The target is a bacterial 3-hydroxyacyl-CoA dehydrogenase. The site on it combined a cleft, lined by Ser15, Asp36, Tyr162 and Lys166, with a largely nonpolar stretch from Leu194 to Leu211 and several basic side chains nearby.

Target sequence: MKLQDKSVLITGAGSGLGFETCKILAAAGARVAGFDRDADALAGLAERIGTPLFTHALDVTDEEAVRLAVDRACEEFGAVHAVINCAGVGDAAKTVSRGEVFPSEVWHKVISINLTGTFNMVKYGALAMMRNEPDVETGERGVIVNTSSGAAKHGQMGQAAYAASKAGVLGLTLPVARDLAGDSIRVVAISPGLFDTAMVAGLPDKVRDALVQKMILFPNRMGTGAEFGALVQHIIENSYLNATSIDLDAGARMTNR

Starting nanobody: QVQLQESGGGLVQAGGSLRLSCATSTHLSDLIIMAWFRQAPGKEREFVAVLRLSGGYTDYANSVKNRFTISRDNAKNTVYLQMNSLKPEDTAVYYCAAIGALFDPDSRRKLLNWGQGTQVTVSS

The predicted pose of the binder on its target:
Amino acid sequence: MKLQDKSVLITGAGSGLGFETCKILAAAGARVAGFDRDADALAGLAERIGTPLFTHALDVTDEEAVRLAVDRACEEFGAVHAVINCAGVGDAAKTVSRGEVFPSEVWHKVISINLTGTFNMVKYGALAMMRNEPDVETGERGVIVNTSSGAAKHGQMGQAAYAASKAGVLGLTLPVARDLAGDSIRVVAISPGLFDTAMVAGLPDKVRDALVQKMILFPNRMGTGAEFGALVQHIIENSYLNATSIDLDAGARMTNR
Amino acid sequence: QVQLQESGGGLVQAGGSLRLSCATSTHLSDLIIMAWFRQAPGKEREFVAVLRLSGGYTDYANSVKNRFTISRDNAKNTVYLQMNSLKPEDTAVYYCAAIGALFDPDSRRKLLNWGQGTQVTVSS
């Protein structure tokens, strides 16, 4: 569907790829609702992007809060056409280290945010999209874009919970697309490689280069928020993309460490 | 939450040498990056040297290239900065830093964990 004047919900909007996606899609003429746990990050979001947008503080693991936040966005925009799930955490621990087992609280945190929280947004976003009239040009009611990771397939030491959560996001893609096909709703995952986000933005260039050594084929650099946002926009606007995942990684394969 | 402790700083004459050590609270195999930074009085903290622990890749600030060498001792969980041909402009507090957390596009965590610093003073 054409993105202009469409209503887009973005989780993880306060930082990282979620922030960059808010910026790109708002500049492309979408009506953006930014969701994040961090209310302070949301409070500054319109200024950082340079345009007004709707914001709502949201913990994606709280299913009732997700339902209410989607309802608030529907009230603000009249509809929901796309959901872009960028909320996630990368908390890591080795399976066993110094006689201590992997902390269960780290496992539960990562799984609940990255996987359960993504699915909460999927199911309430899809419920809202079912109320839409089909797009006059494409016939679709909406699209869901989930963020996986290269770590789902080639995760590093310490990423057991992260890799499992992101593999779960890949795993739900086809079943959810099958469930929603009769409602003309698409489901696509992106598996980003190494991206130049706030996490790495303060690093000197030579530290960044050392960090990515021998992981990336071409272009031999981290990806940009603009490159991620451009793919999200293309997925929204290319209605033949469904029930699949797209690697956006410059051929990256993670080293052991 | 790796803990880092620098040592080996002190007063040295121009042209002299000094070896800084950074002891870590964890095995070096648990870390991705070790780096050295420095901060002279009234200046911003600046990059000095980096070591990628997997594969041994190193790089240096142009101002210290061919004079400073970063290295490691896995058995002691320690990274070193060998500083040769020291100049008065090398006078600074030297900090070691580590990246031990796996990076991902969703993380809000600061990647660098910092030591307390050790003073190096190079007299003319």
């Amino acid at each position: 569907m054409k993105l202009q004047d469409k209503s887009v919900l973005i989780t993880g909007a306060g930082s990282g790829l979620g922030f960059e996606t808010c910026k790109i899609l708002a500049a492309a003429g979408a009506r953006v609702a930014g969701f994040d746990r961090d209310a302070d990050a949301l409070a500054g979001l319109a200024e950082r992007i340079g345009t007004p947008l709707f914001t709502h503080a949201l913990d994606v693991t709280d299913e009732e809060a997700v339902r209410l936040a989607v309802d608030r966005a529907c009230e603000e925009f009249g509809a929901v056409h796309a959901v872009i799930n960028c909320a996630g955490v990368g908390d890591a621990a080795k399976t066993v280290s110094r006689g201590e087992v992997f902390p269960s609280e780290v496992w539960h945190k990562v799984i609940s945010i990255n996987l359960t929280g993504t699915f909460n947004m999927v199911k309430y976003g899809a419920l809202a999209m079912m109320r839409n009239e089909p797009d006059v040009e494409t016939g679709e009611r909406g699209v869901i874009v989930n963020t996986s990771s290269g770590a789902a397939k080639h995760g590093q030491m310490g990423q057991a919970a992260y890799a499992a959560s992101k593999a779960g996001v890949l795993g739900l893609t086809l079943p959810v697309a099958r469930d929603l096909a009769g409602d003309s709703i698409r489901v696509v995952a992106i598996s980003p490689g190494l991206f130049d986000t706030a996490m790495v933005a303060g690093l000197p260039d030579k530290v960044r280069d050392a960090l990515v050594q021998k992981m990336i084929l071409f272009p031999n650099r981290m990806g940009t928020g603009a490159e991620f946002g451009a793919l999200v926009q293309h997925i929204i606007e290319n209605s033949y993309l469904n029930a699949t995942s797209i690697d956006l990684d410059a051929g990256a394969r993670m080293t052991n460490r | 939450q790796v803990q880092l402790q620098e040592s080996g700083g002190g007063l040295v004459q121009a042209g002299g040498s000094l070896r800084l050590s950074c002891a870590t609270s964890t095995h070096l195999s648990d870390l991705i990056i070790m780096a050295w930074f420095r901060q002279a009085p009234g200046k911003e903290r600046e990059f000095v040297a980096v070591l990628r622990l997997s594969g041994g890749y190193t790089d240096y600030a142009n101002s210290v290239k061919n004079r400073f060498t970063i290295s490691r001792d896995n058995a002691k969980n320690t990274v070193y900065l060998q500083m040769n041909s020291l100049k008065p402009e090398d006078t600074a507090v030297y900090y070691c830093a580590a990246i031990g957390a796996l990076f991902d596009p969703d993380s809000r965590r600061k990647l660098l964990n910092w030591g307390q610093g050790t003073q190096v003073t190079v007299s003319s």

All structures and binding effects reported here were computed, and none was measured. Residues are numbered sequentially along each chain, without an antibody numbering scheme. Mutations were always in the binder, and each variant was compared with the template, the top-ranked design at that point.

## Variant 1: I33A + D59W + R109S

In the starting binder, Ile33 (CDR1) lay against target Ala210 and Leu211, Asp59 (CDR2) formed a salt bridge with target Lys206, and Arg109 (CDR3) grazed target Met199. The variant ranked far worse. The pose shifted, Ala33 hardly reached the target, and Trp59 met target Ala210 instead of Lys206. Lost packing and a lost charge pair may both have contributed.

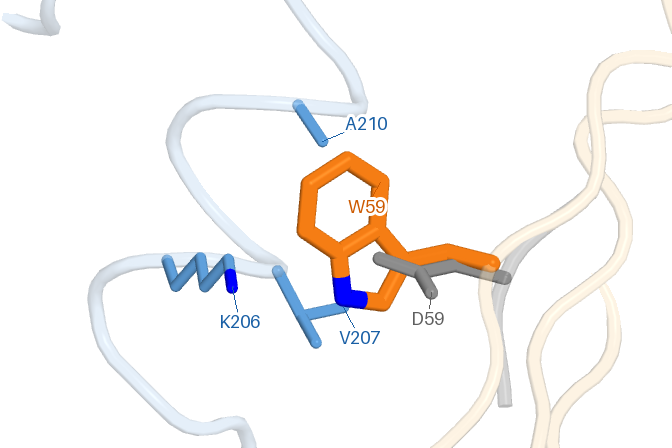
D59W near target Lys206, Val207 and Ala210, with the old side chain gray, the new one orange and target residues blue. These views use one predicted model apiece and draw its polar contacts as dashes; the text follows the consensus of the predictions, so the two can differ.

## Variant 2: I33L + L102P + K110P

Binder Ile33 contacted target Ala210 and Leu211. In CDR3, Leu102 touched target Ala92, Gln156, Gly158 and Gln159, while Lys110 had no persistent partner. This combination scored above the starting design and became the template. Leu33 added target Val207, and Pro102 kept target Ala92 and Gln159. Fuller nonpolar contact or a loop stiffened by prolines could explain the gain, but no mutation was isolated.

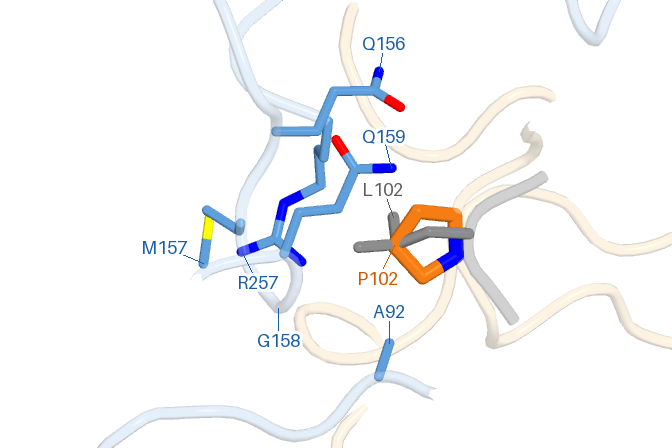
L102P beside target Ala92, Gln156, Gly158 and Gln159.

## Variant 3: Y57L + R108L + L111W

Binder Tyr57 (CDR2) rested on target Ala210 and Gln213. In CDR3, Arg108 hydrogen-bonded to target Ser15 and paired with target Asp36, and Leu111 touched target Met199. The mutations were predicted to destabilize the complex. Leu57 kept both contacts, but Leu108 could make neither polar interaction and Trp111 found no stable partner, suggesting that the cost lay in CDR3.

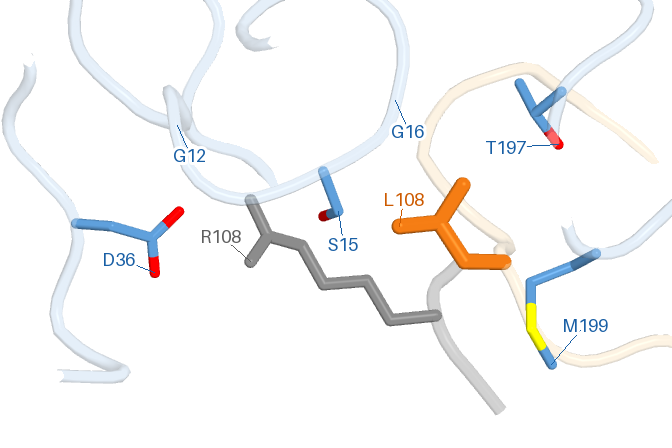
R108L near target Ser15, Asp36, Thr197 and Met199.

## Variant 4: D59Y

Binder Asp59 lay alongside target Lys206 and formed a salt bridge with it. Tyrosine here was predicted to be highly damaging. The ring touched target Pro204, Lys206 and Val207, but the salt bridge disappeared and binder Leu33 lost target Val207 and Ala210. As with tryptophan earlier, aromatic bulk appeared a poor substitute for a compact acid facing a lysine.

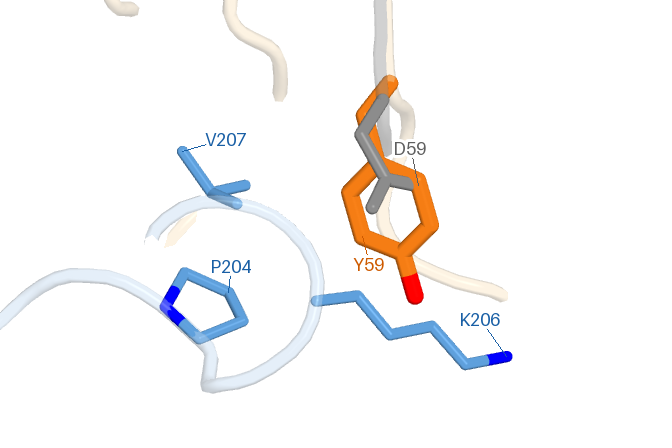
D59Y with target Pro204, Lys206 and Val207.

## Variant 5: D30S

In CDR1, Asp30 formed salt bridges with target Lys94 and Arg98. The serine variant scored below the template. Ser30 only brushed target Lys94 and Arg257, so the decline probably reflected the removal of negative charge from a basic patch.

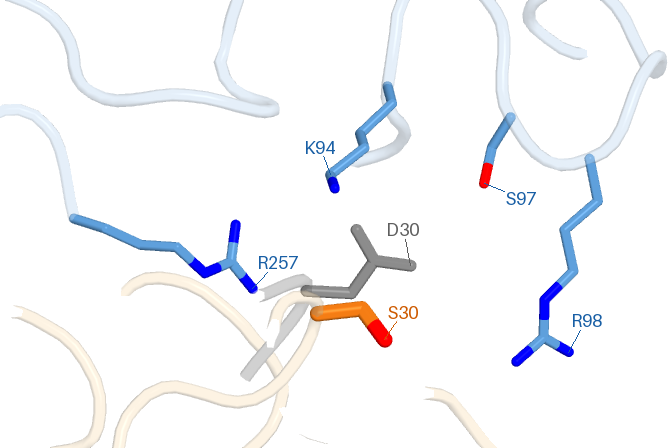
D30S among target Lys94, Arg98 and Arg257.

## Variant 6: P102Y + F103V + S107T

Within CDR3, Pro102 touched target Ala92 and Gln159, and Ser107 touched target Met199. Phe103 sat among target Leu194, Phe195, Met199, Val200, Leu211 and Met222. The variant ranked far worse. Tyr102 reached target Ala92 and Gly158, but Val103 and Thr107 merely skimmed Met199, and binder Asp106 lost its salt bridge to target Lys166. Valine was probably too small for the hydrophobic pocket, although it was not tested alone.

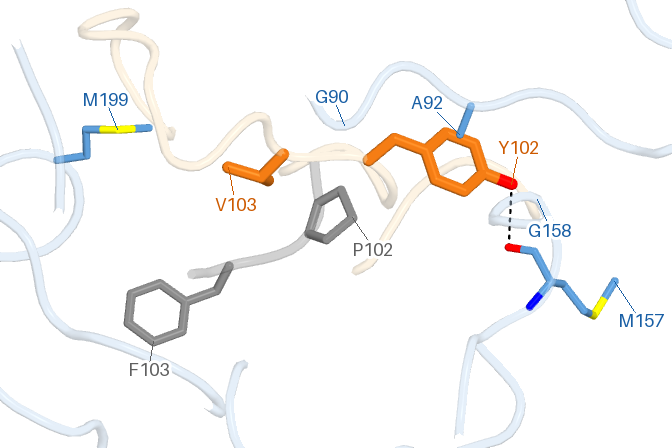
F103V and P102Y near target Ala92, Gly158 and Met199, with the old binder laid onto the new pose.

## Variant 7: I99L + F103R + L111E

In CDR3, Ile99 made marginal contact with target Leu211, Phe103 filled the hydrophobic pocket, and Leu111 lay against target Met199. The result scored far below the template. No reliable pose emerged, so new contacts could not be assigned. Placing charges at two nonpolar contacts was a plausible cause.

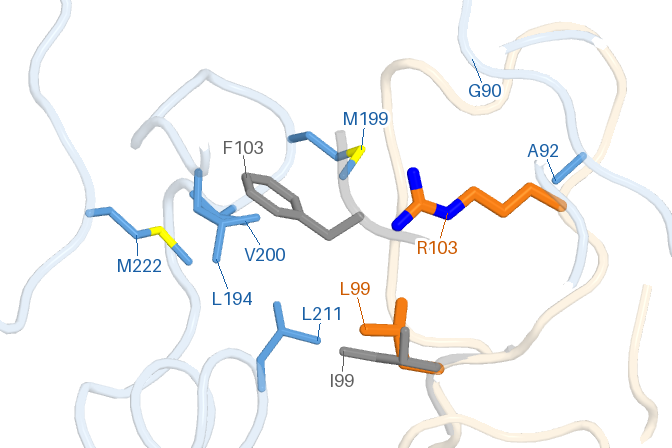
F103R and I99L near target Leu194, Met199, Val200 and Leu211, with the variant laid onto the template's pose.

## Variant 8: V50Q + D104S + L111F

Binder Val50 (CDR2) touched target Ala210, while in CDR3 Asp104 touched target Tyr162 and Leu111 touched target Met199. Together the mutations were predicted to destabilize the complex severely. Ser104 hydrogen-bonded to target Tyr162, and Phe111 spread across target Met199, Val200, Leu203 and Leu211. However, Gln50 lost Ala210, and binder Leu33 lost target Val207, Ala210 and Leu211. Disrupted packing against that helix may have outweighed the additions.

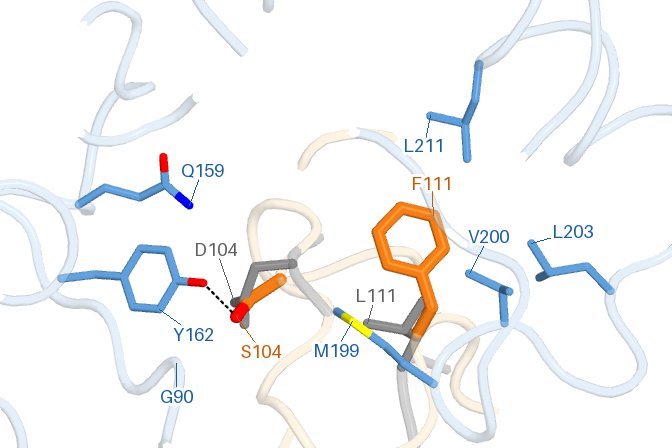
L111F and D104S with target Tyr162, Met199, Val200, Leu203 and Leu211.

## Variant 9: R52Y

From CDR2, Arg52 hydrogen-bonded to the backbone of target Ala210, Leu211 and Arg257. Its replacement ranked far worse. Tyr52 instead touched target Lys214 and Met215 and hydrogen-bonded to target Thr255. Arginine can donate hydrogen bonds to several carbonyls at once, which a single hydroxyl presumably could not match.

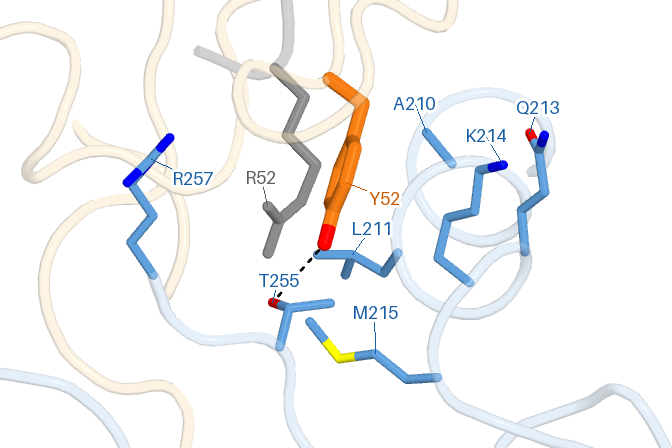
R52Y near target Ala210, Leu211, Lys214, Met215, Thr255 and Arg257.

## Variant 10: D104A + P105A + R109K

In CDR3, Asp104 touched target Tyr162, Pro105 touched target Leu17, and Arg109 grazed target Met199. The set was predicted to be advantageous and became the template. Ala104 kept its contact, while Ala105 touched the target only lightly. Binder Lys109 formed a salt bridge with target Asp91, despite lying near the target's own Lys109. The new charge pair or the removal of an acid from the cleft may have helped.

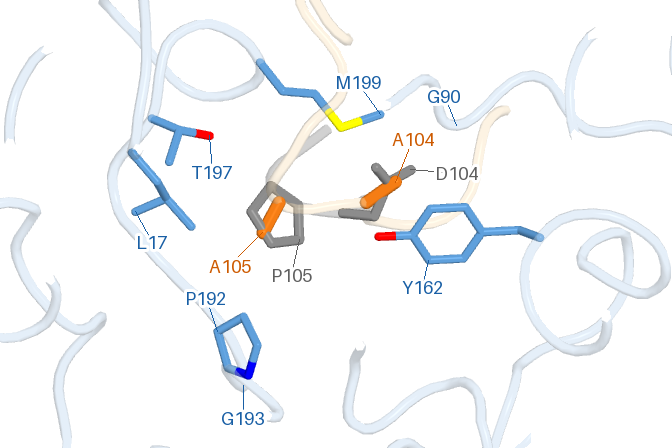
D104A and P105A near target Leu17, Tyr162 and Thr197.

## Variant 11: Y57F + P102K + L111D

Binder Tyr57 contacted target Ala210 and Gln213, and binder Pro102 contacted target Ala92, Gln156 and Gln159. Binder Leu111 lay against target Met199 and shared a backbone hydrogen bond with it. This variant scored far below the template, and its placement on the target was uncertain. As in variant 7, an acid at binder position 111 may have suited the nonpolar surface poorly, but the other mutations could not be excluded.

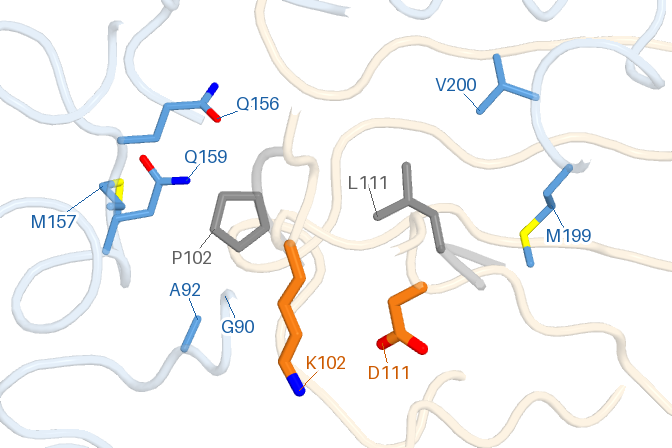
P102K and L111D with target Ala92, Gln156, Gln159 and Met199.

## Variant 12: A104D

Binder Ala104 rested against target Tyr162, and this mutation restored the original aspartate. The reversion ranked worse. Asp104 hydrogen-bonded to Tyr162, but binder Ser107 and Leu111 lost their packing against target Met199. One hydrogen bond probably did not repay the cost of confining a charge in the cleft, which suggested that D104A had contributed to the gain in variant 10.

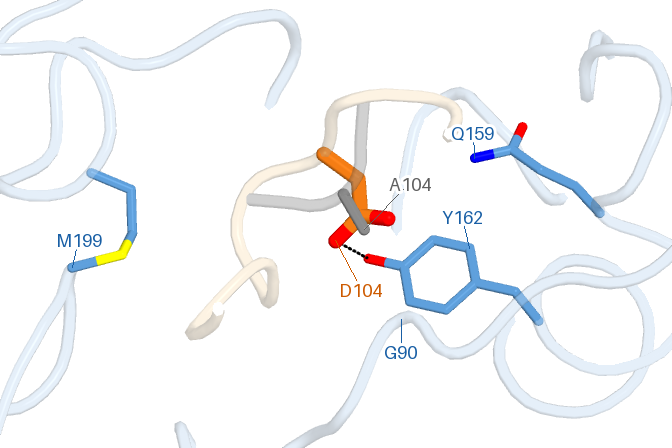
A104D beside target Gly90, Gln159, Tyr162 and Met199.

## Variant 13: D30N + R52Q + P102L

Binder Asp30 paired with target Lys94 and Arg98, binder Arg52 bonded to the backbone of target Ala210, Leu211 and Arg257, and binder Pro102 touched target Ala92, Gln156 and Gln159. The combination was predicted to be very damaging. Asn30 lost the salt bridges, and Gln52 bonded to the backbone of target Ala210 and Gln213 instead. Leu102 moved onto target Leu194 and Leu211, while binder Phe103 lost target Leu194 and Phe195. Any of these changes could have contributed.

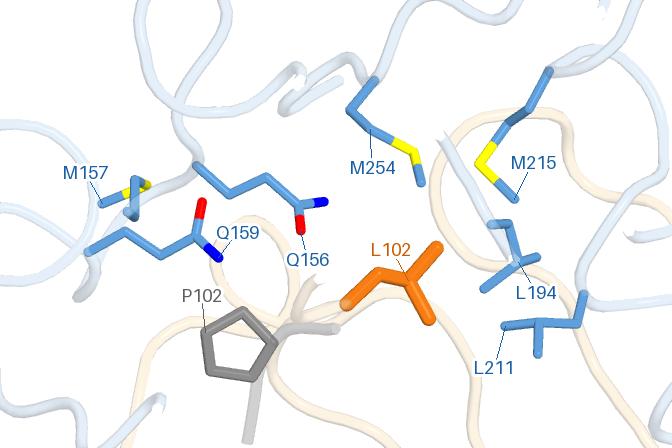
P102L with target Gln156, Leu194, Leu211, Met215 and Met254.

## Variant 14: D30N + F103R + D106Y

Binder Asp30 bridged target Lys94 and Arg98, and binder Phe103 lay against target Leu194, Phe195 and Val200. Asp106 (CDR3) hydrogen-bonded to target Tyr162 and paired with target Lys166. The variant ranked far worse. Asn30 and Tyr106 offered hydrogen bonds to those lysines in place of salt bridges, and Arg103 scarcely engaged the pocket. Weaker charge pairing and lost hydrophobic contact probably acted together.

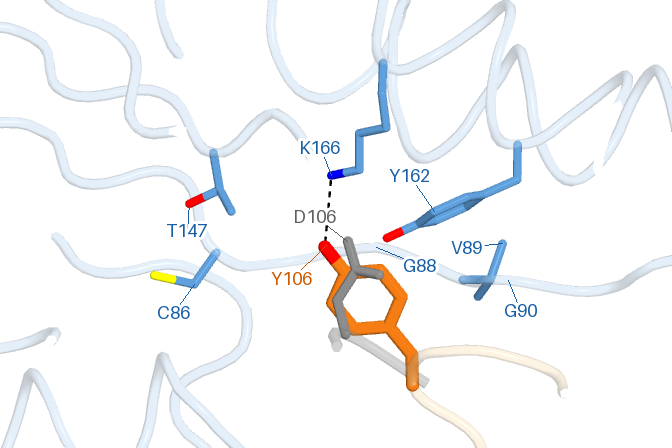
D106Y among target Gly88, Val89, Tyr162 and Lys166.

## Variant 15: I99A

Binder Ile99 made only glancing contact with target Leu211. Alanine was predicted to stabilize the complex, and the mutation was kept. Ala99 had no lasting target contact, but binder Leu111 gained target Leu203 and Leu211, while binder Leu33 lost target Val207. The smaller side chain may have given CDR3 room to settle.

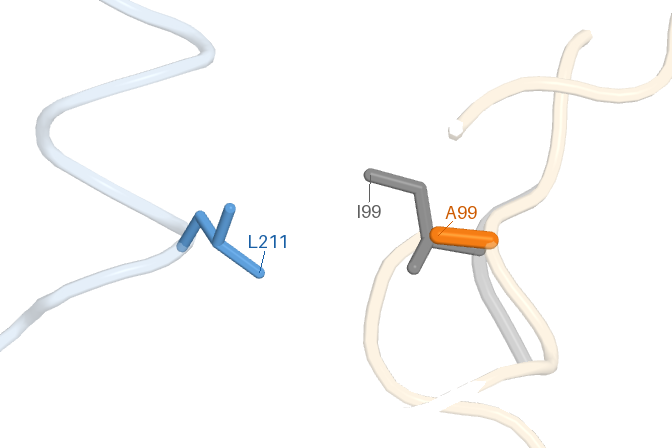
I99A near target Leu211.

## Final design and the target's preferences

Variant 15 was the best overall, carrying I33L + I99A + L102P + D104A + P105A + R109K + K110P. It ranked far better than the starting design, and its interface was modelled with confidence.

Final nanobody: QVQLQESGGGLVQAGGSLRLSCATSTHLSDLILMAWFRQAPGKEREFVAVLRLSGGYTDYANSVKNRFTISRDNAKNTVYLQMNSLKPEDTAVYYCAAAGAPFAADSRKPLLNWGQGTQVTVSS

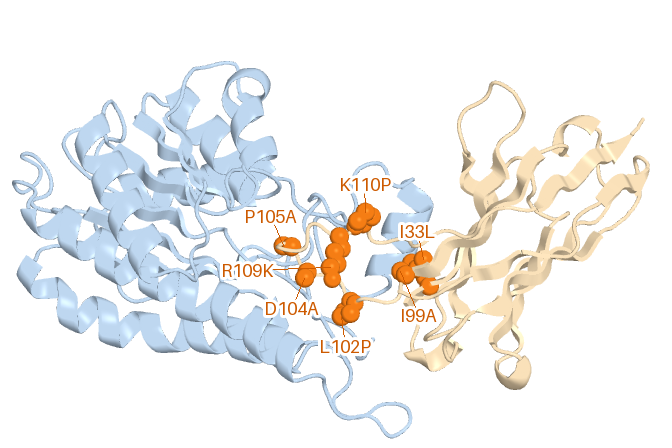
The final complex, with the target pale blue, the binder pale orange and side chains that differ from the start as orange spheres.

Single mutations gave the clearest guidance. The predictions favored acids at binder positions 30 and 59, facing target Lys94, Arg98 and Lys206, and arginine at binder position 52 for hydrogen bonds to the target backbone. They also favored alanine at binder positions 99 and 104.

Combined mutations gave less certain support for an aromatic ring at binder position 103 in the hydrophobic pocket, and for leucines at binder positions 33 and 111 against target Leu211 and Met199. They likewise favored binder Pro102 and charge pairs from binder Asp106, Arg108 and Lys109 to target Lys166, Asp36 and Asp91, respectively.

The predictions argued against charges at binder positions 103 and 111, an acid at 104, and aromatic replacements at 52 and 59. New contacts generally failed to compensate when an established salt bridge or hydrophobic anchor was lost.